Side-chain swaps in a minibinder against a Streptomyces oxidoreductase

The target is an SDR family NAD(P)-dependent oxidoreductase from Streptomyces.

Target sequence: MRGVLCGRPVVVADWDTVYELNLRYVARAVRRVLRLFLEQGTGGNIVGIGSVTGFMAAPMQAGYGAAKAGLHSLARTVAAEYAADGIRMNVVAGGAISTAVNAGPSDAWVPEIPAGRYGTSEEMAAAAVYLASDESRYVTGQQIVLDGGV

Starting minibinder: MAALMPIPNGSSDSEVLEEFIKLLQKVVKKASKEEGESPSEIASELLGSKSPEAMEILEKALEEFKKLNQ

Predicted starting complex, target first:
Amino acid sequence: MRGVLCGRPVVVADWDTVYELNLRYVARAVRRVLRLFLEQGTGGNIVGIGSVTGFMAAPMQAGYGAAKAGLHSLARTVAAEYAADGIRMNVVAGGAISTAVNAGPSDAWVPEIPAGRYGTSEEMAAAAVYLASDESRYVTGQQIVLDGGV
Amino acid sequence: MAALMPIPNGSSDSEVLEEFIKLLQKVVKKASKEEGESPSEIASELLGSKSPEAMEILEKALEEFKKLNQ
Repeated sequence: MRGVLCGRPVVVADWDTVYELNLRYVARAVRRVLRLFLEQGTGGNIVGIGSVTGFMAAPMQAGYGAAKAGLHSLARTVAAEYAADGIRMNVVAGGAISTAVNAGPSDAWVPEIPAGRYGTSEEMAAAAVYLASDESRYVTGQQIVLDGGV
Repeated sequence: MAALMPIPNGSSDSEVLEEFIKLLQKVVKKASKEEGESPSEIASELLGSKSPEAMEILEKALEEFKKLNQ
């Protein structure tokens, strides 16, 4: 029934591929890092780059959003399970962010943003720096949302 | 777009870039030995997704830590 469902991204998506490309490698990477931190016995800190699509509806982005929900869930669980080992994990969750690689900002979404502009990759980086530093040493299992008030 | 920044505890802001690179090298070496996969494949998975946007954010975060050394 390809013709009846054509143009319905969730229905026609290749979910096996979406999982492989968007979540599986994150889980593997986190596991590898955790094994090293535990072997060294020094604790550690993990900052993930996430998205509001992990907890807000994003038409046409079901696979991406599902993967980000997985990242956010993984971060909470890692934080809870490994806090006693001195290991933290947090996420920077971006909304509409203008980056060099997305071919410049589109103004189409700006009316929906209370701050009246897209965020920047520098603003996302600043949040990541805070979460990576000792200044955030009591923060774990959390996300910092940068969406301009959406 | 999941770029991960594994940072050792107690890293000063001024040393984060150097420590991040050292940590990545250790993770790649250890995992390559244990799993039998190429170091290149493991590094690709660690440094991120197929999301150039996340990589841009990570690169700028590392640059900002370097400036704090100044």

All structures and binding changes here are computational predictions, not experimental observations.

The first design makes the swap E45D in the starting binder, and predicted binding is essentially unchanged. In the binder's second helix, E45 rests against target Y25 and forms salt bridges with target R28 and R32. The shorter aspartate keeps Y25 and R32 but loses R28, while binder K26 picks up target L36. The R28 bridge therefore seems dispensable. The starting binder remains the parent.

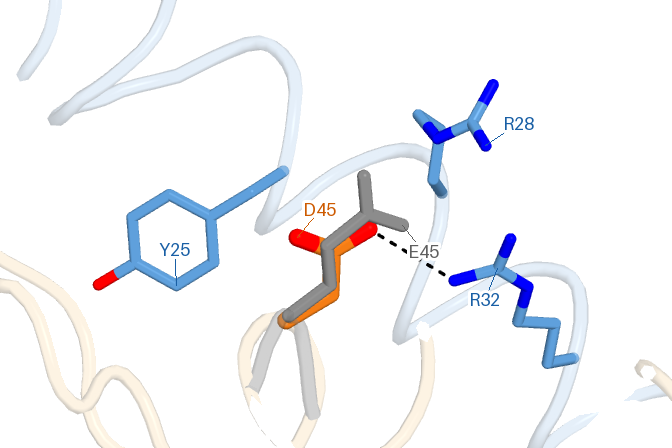
E45D beside target Y25, R28 and R32, with the old side chain in gray, the new one in orange and target residues in blue. The close-ups each come from a single predicted structure, whose polar contacts are dashed; the description keeps to bonds found in a majority of the models.

A3K+E56R is predicted to diminish binding. In the parent, A3 of the binder's strand pairs its backbone with target I49, and E56 of the third helix lies against target T99 and hydrogen-bonds to A100 and S121. The variant has no reliable placement. A long, positive arginine may fit that network poorly, but either swap could be responsible.

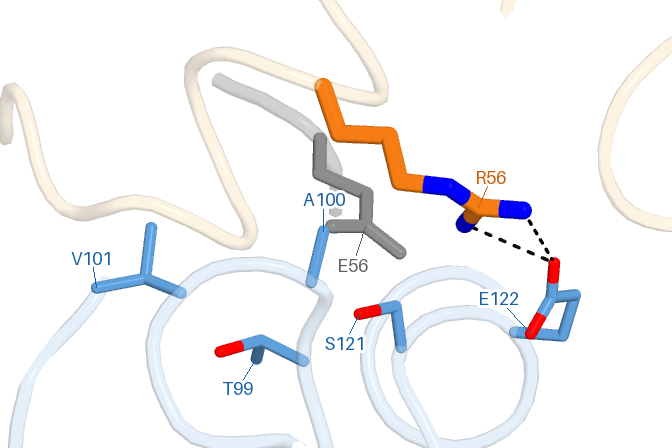
E56R with target T99, A100, V101, S121 and E122.

With M1F+I42Q, predicted binding diminishes. The binder's terminal M1 touches target Y64 and K68, and its I42, in the second helix, leans on target R32. How the variant docks is uncertain. A rigid ring may fit less well than flexible methionine, or polar glutamine may be a poorer cover for the arginine's hydrocarbon stem.

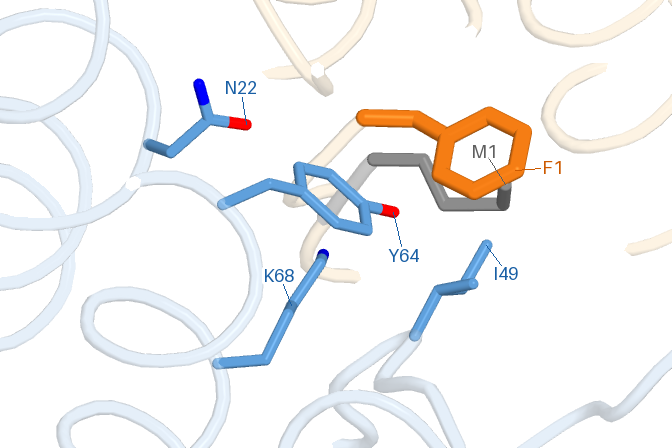
M1F with target N22, I49, Y64 and K68.

A31E+A54R is expected to diminish binding. Both alanines lie directly against the target, A31 of the first helix on R32 and A54 of the third on I49. No dependable complex emerges, so crowding by either of the large, charged replacements is only a plausible explanation.

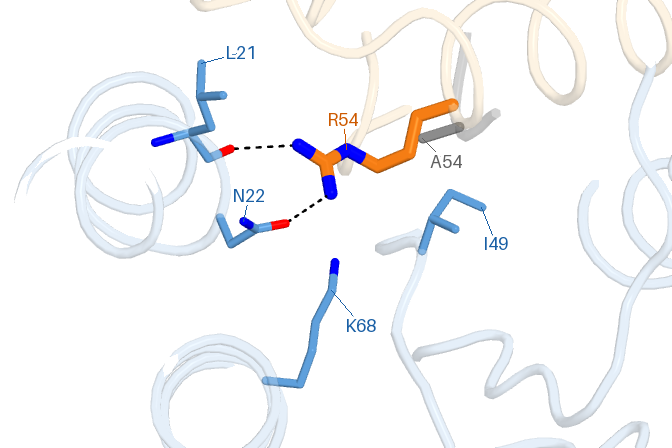
A54R with target L21, N22, I49 and K68.

E53L leaves predicted binding about level, and the parent stays. Early in the third helix, binder E53 touches target T99 and V101, whereas leucine keeps only T99. Binder I57 loses its contact with target S121 and binder K60 its hydrogen bond there, while binder K26 gains target L36. The charge at position 53 appears unnecessary.

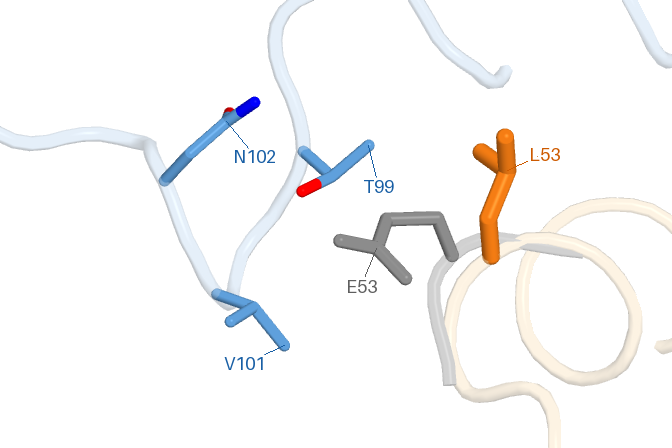
E53L with target T99, V101 and N102.

The single swap I42W is predicted to diminish binding. The parent's isoleucine meets target R32, which is also surrounded by binder A31, E35, E37 and E45. The variant cannot be placed with confidence, and a likely reason is that an indole is too bulky for this cluster.

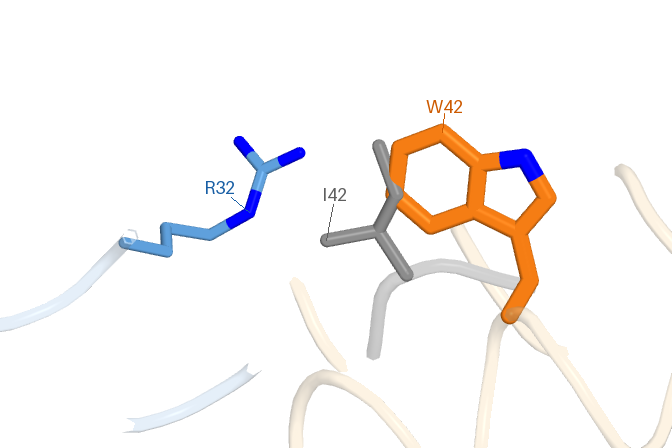
I42W beside target R32.

For E53T, the prediction is diminished binding. The docking is too uncertain to show what becomes of the contacts with target T99 and V101. Since leucine is tolerated here, lost charge is an unlikely cause. Threonine branches close to the backbone and may suit the helix less well than glutamate or leucine.

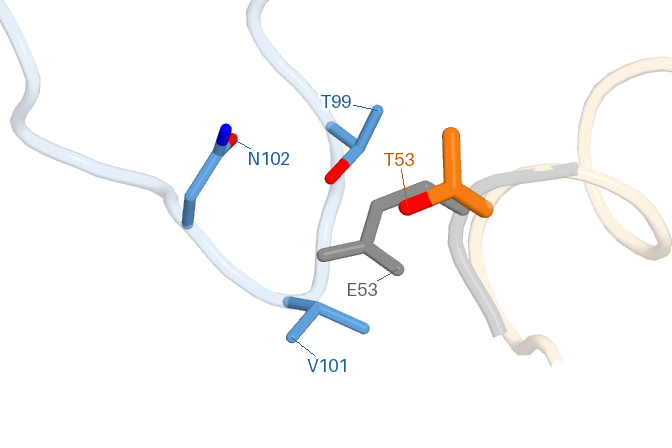
E53T with target T99, V101 and N102.

M5L+L23T is predicted to boost binding. On the binder's strand, L5 retains methionine's backbone hydrogen bond with target V47 and adds packing against that residue. In the first helix, L23 touches target L36 and F37, while the smaller threonine keeps only F37. Binder K26 now covers L36, binder L4 gains target I46, and binder E53 loses target T99. These contacts do not reveal which swap helps. Both carry forward in the new parent.

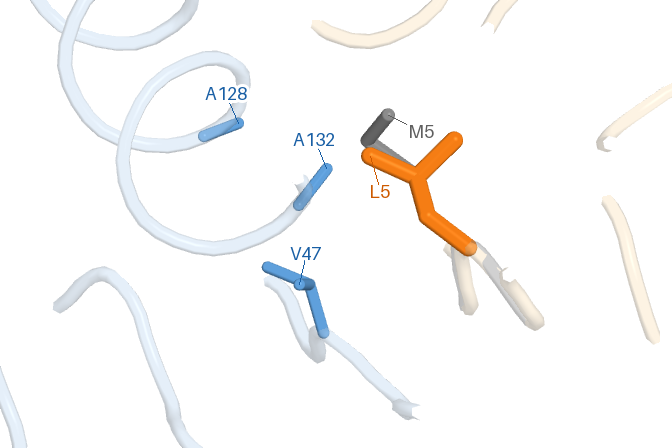
M5L with target V47, A128 and A132.

On this parent, L4K+I7A sharply diminishes predicted binding. Both positions belong to the binder's strand, where L4 nestles among target A29, V30 and I46, and I7 pairs its backbone with target N45. The variant finds no trustworthy binding mode. Burying lysine among nonpolar groups is probably costly, although alanine, a weaker strand former than isoleucine, may contribute.

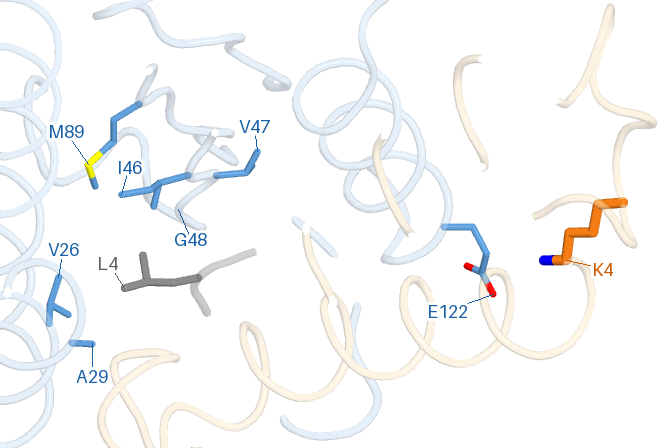
L4K laid onto the parent's pose, with target V26, A29, I46 and V47.

A31T+E34F is predicted to diminish binding greatly. In the parent's first helix, A31 sits against target R32 and E34 forms a salt bridge with target R35. The new contacts cannot be assigned reliably. Phenylalanine cannot make that bridge, and threonine may crowd R32 or strain the helix, but their effects are not separated.

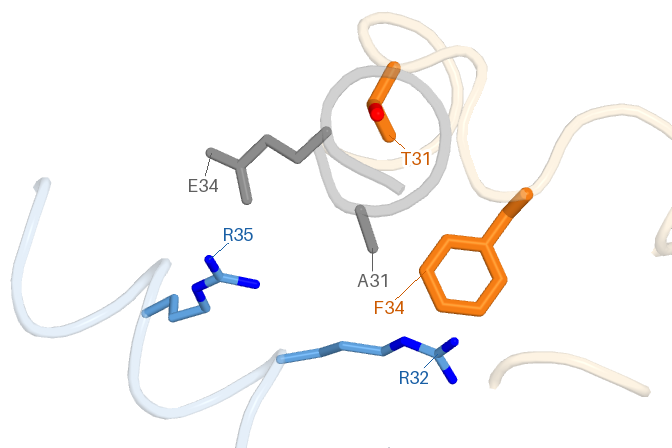
A31T+E34F laid onto the parent's pose, with target R32 and R35.

Computed binding diminishes steeply with L4D+S11Y. Binder S11, in a loop, only grazes target D134, whereas binder L4 occupies the nonpolar patch at target A29, V30 and I46. The variant's placement is unresolved. Together with the L4K design, this suggests that the patch rejects charge of either sign, though neither swap at position 4 is tested alone.

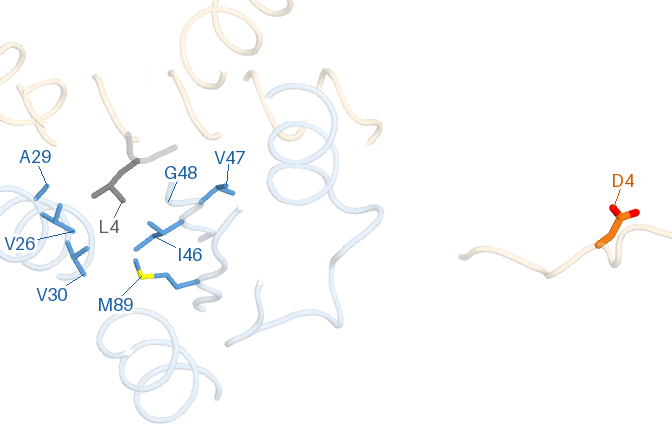
L4D laid onto the parent's pose, with target V26, A29, V30 and I46.

E45W is expected to diminish binding severely. Tryptophan cannot replace the glutamate's salt bridges with target R28 and R32, and no credible complex shows it compensating at target Y25. Given the earlier tolerance of aspartate, this position seems to favor a negative charge, a modest size or both.

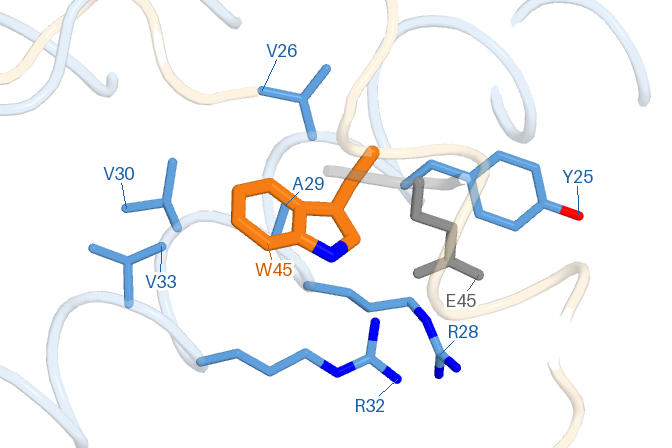
E45W laid onto the parent's pose, with target Y25, R28, A29 and R32.

E64I is predicted to boost binding greatly. In the binder's third helix, E64 hardly reaches target V129, but isoleucine settles against both A125 and V129. Binder I57 also gains target A125, binder E53 regains target T99, and binder L5 shifts its packing from target V47 to A132. Binder M1 and L4 lose target N22 and I46, respectively. The gain plausibly comes from covering a nonpolar helix face with a hydrophobic side chain in place of a carboxylate that prefers water. This design becomes the parent.

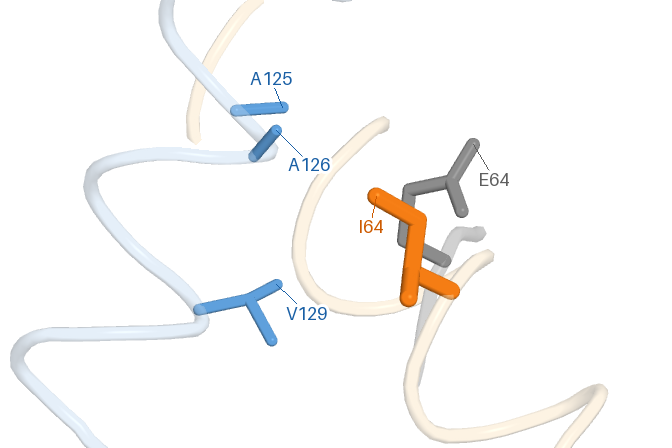
E64I with target A125, A126 and V129.

I7T diminishes predicted binding. Threonine preserves the strand's backbone pairing with target N45 and adds hydrogen bonds to N45 and the backbone of target A132. Binder L4 and I64 gain target I46 and A126, respectively. However, binder N9 loses its packing and hydrogen bond with target G44, and binder F65 leaves A132. The new polar bonds apparently do not repay these losses and the removal of a hydrophobic side chain.

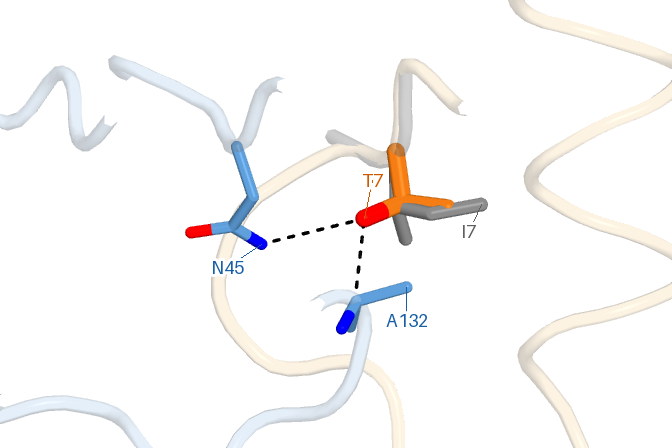
I7T with target N45 and A132.

A3V+I7K is predicted to diminish binding. Binder V3 merely brushes target V47 and lacks alanine's backbone hydrogen bond with target I49. Binder K7 keeps the pairing with target N45 and adds a salt bridge to target D134, while binder I64 gains target A126. As with I7T, binder N9 loses its hold on target G44. Replacing I7 may unsettle the adjoining loop, though the lost strand bond at position 3 could matter as much.

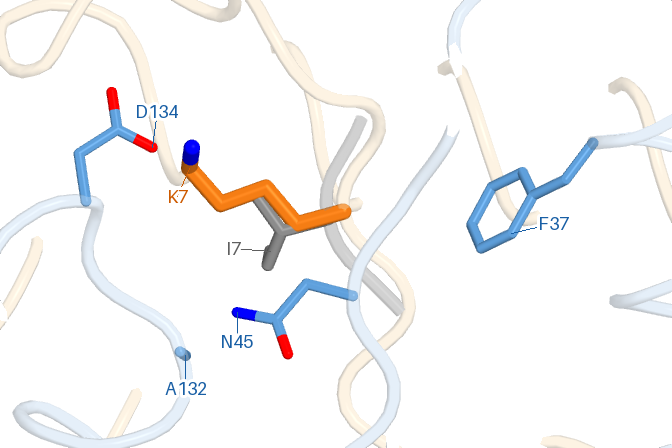
I7K with target F37, N45, A132 and D134.

L5M, which restores the starting residue, boosts predicted binding and is kept. The backbone bond to target V47 remains, while the side chain trades target A132 for I49. Binder M1 gains contact with target N22 and a backbone hydrogen bond with target S51, and binder K60 hydrogen-bonds to target S121. Flexible methionine may let the strand seat more fully. This hints that L23T drove the earlier paired gain, but E64I may also have changed what suits position 5.

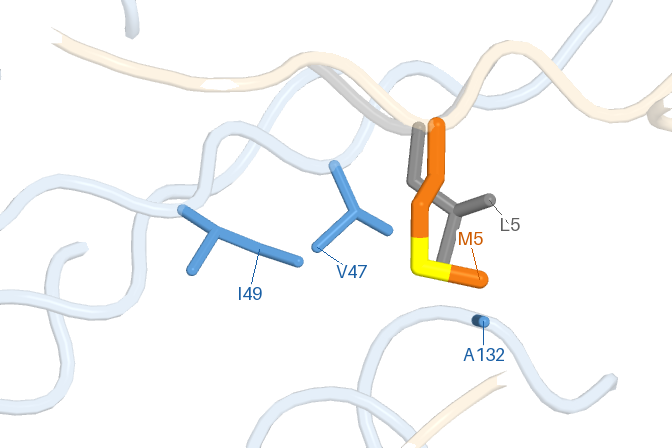
L5M with target V47, I49 and A132.

This last design is the best overall. It differs from the start by L23T+E64I, which together are predicted to boost binding greatly.

Final minibinder: MAALMPIPNGSSDSEVLEEFIKTLQKVVKKASKEEGESPSEIASELLGSKSPEAMEILEKALEIFKKLNQ

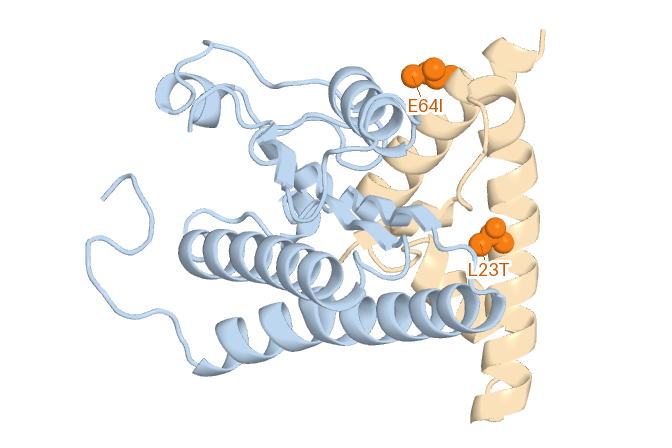
The final complex, with the target in pale blue, the binder in pale orange and the side chains changed by L23T+E64I as orange spheres.

The predictions favor a binder whose strand pairs with target I49, V47 and N45 through the backbones of A3, M5 and I7, followed by N9 hydrogen-bonding to the target backbone around G44. Along this strand they favor isoleucine at 7, methionine over leucine at 5 when I64 is present and, judging from paired swaps, alanine at 3 and a hydrophobic residue at 4.

On the binder's helices, the clearest gain comes from a hydrophobic side chain at 64, facing target V129 alongside binder F65. Target R28 and R32 are best met by acidic binder residues at 35, 37 and 45, with a compact nonpolar one at 42. Threonine at 23 serves against target F37, and binder E56 and K60 supply polar contacts around target S121. The predictions argue against tryptophan at 42 or 45 and threonine at 7 or 53 and, less conclusively, against charge at 4 or larger residues at 3, 31 and 54. They also give no reason to add a hydrogen bond or salt bridge at the expense of the strand's pairing or the N9 loop's contacts.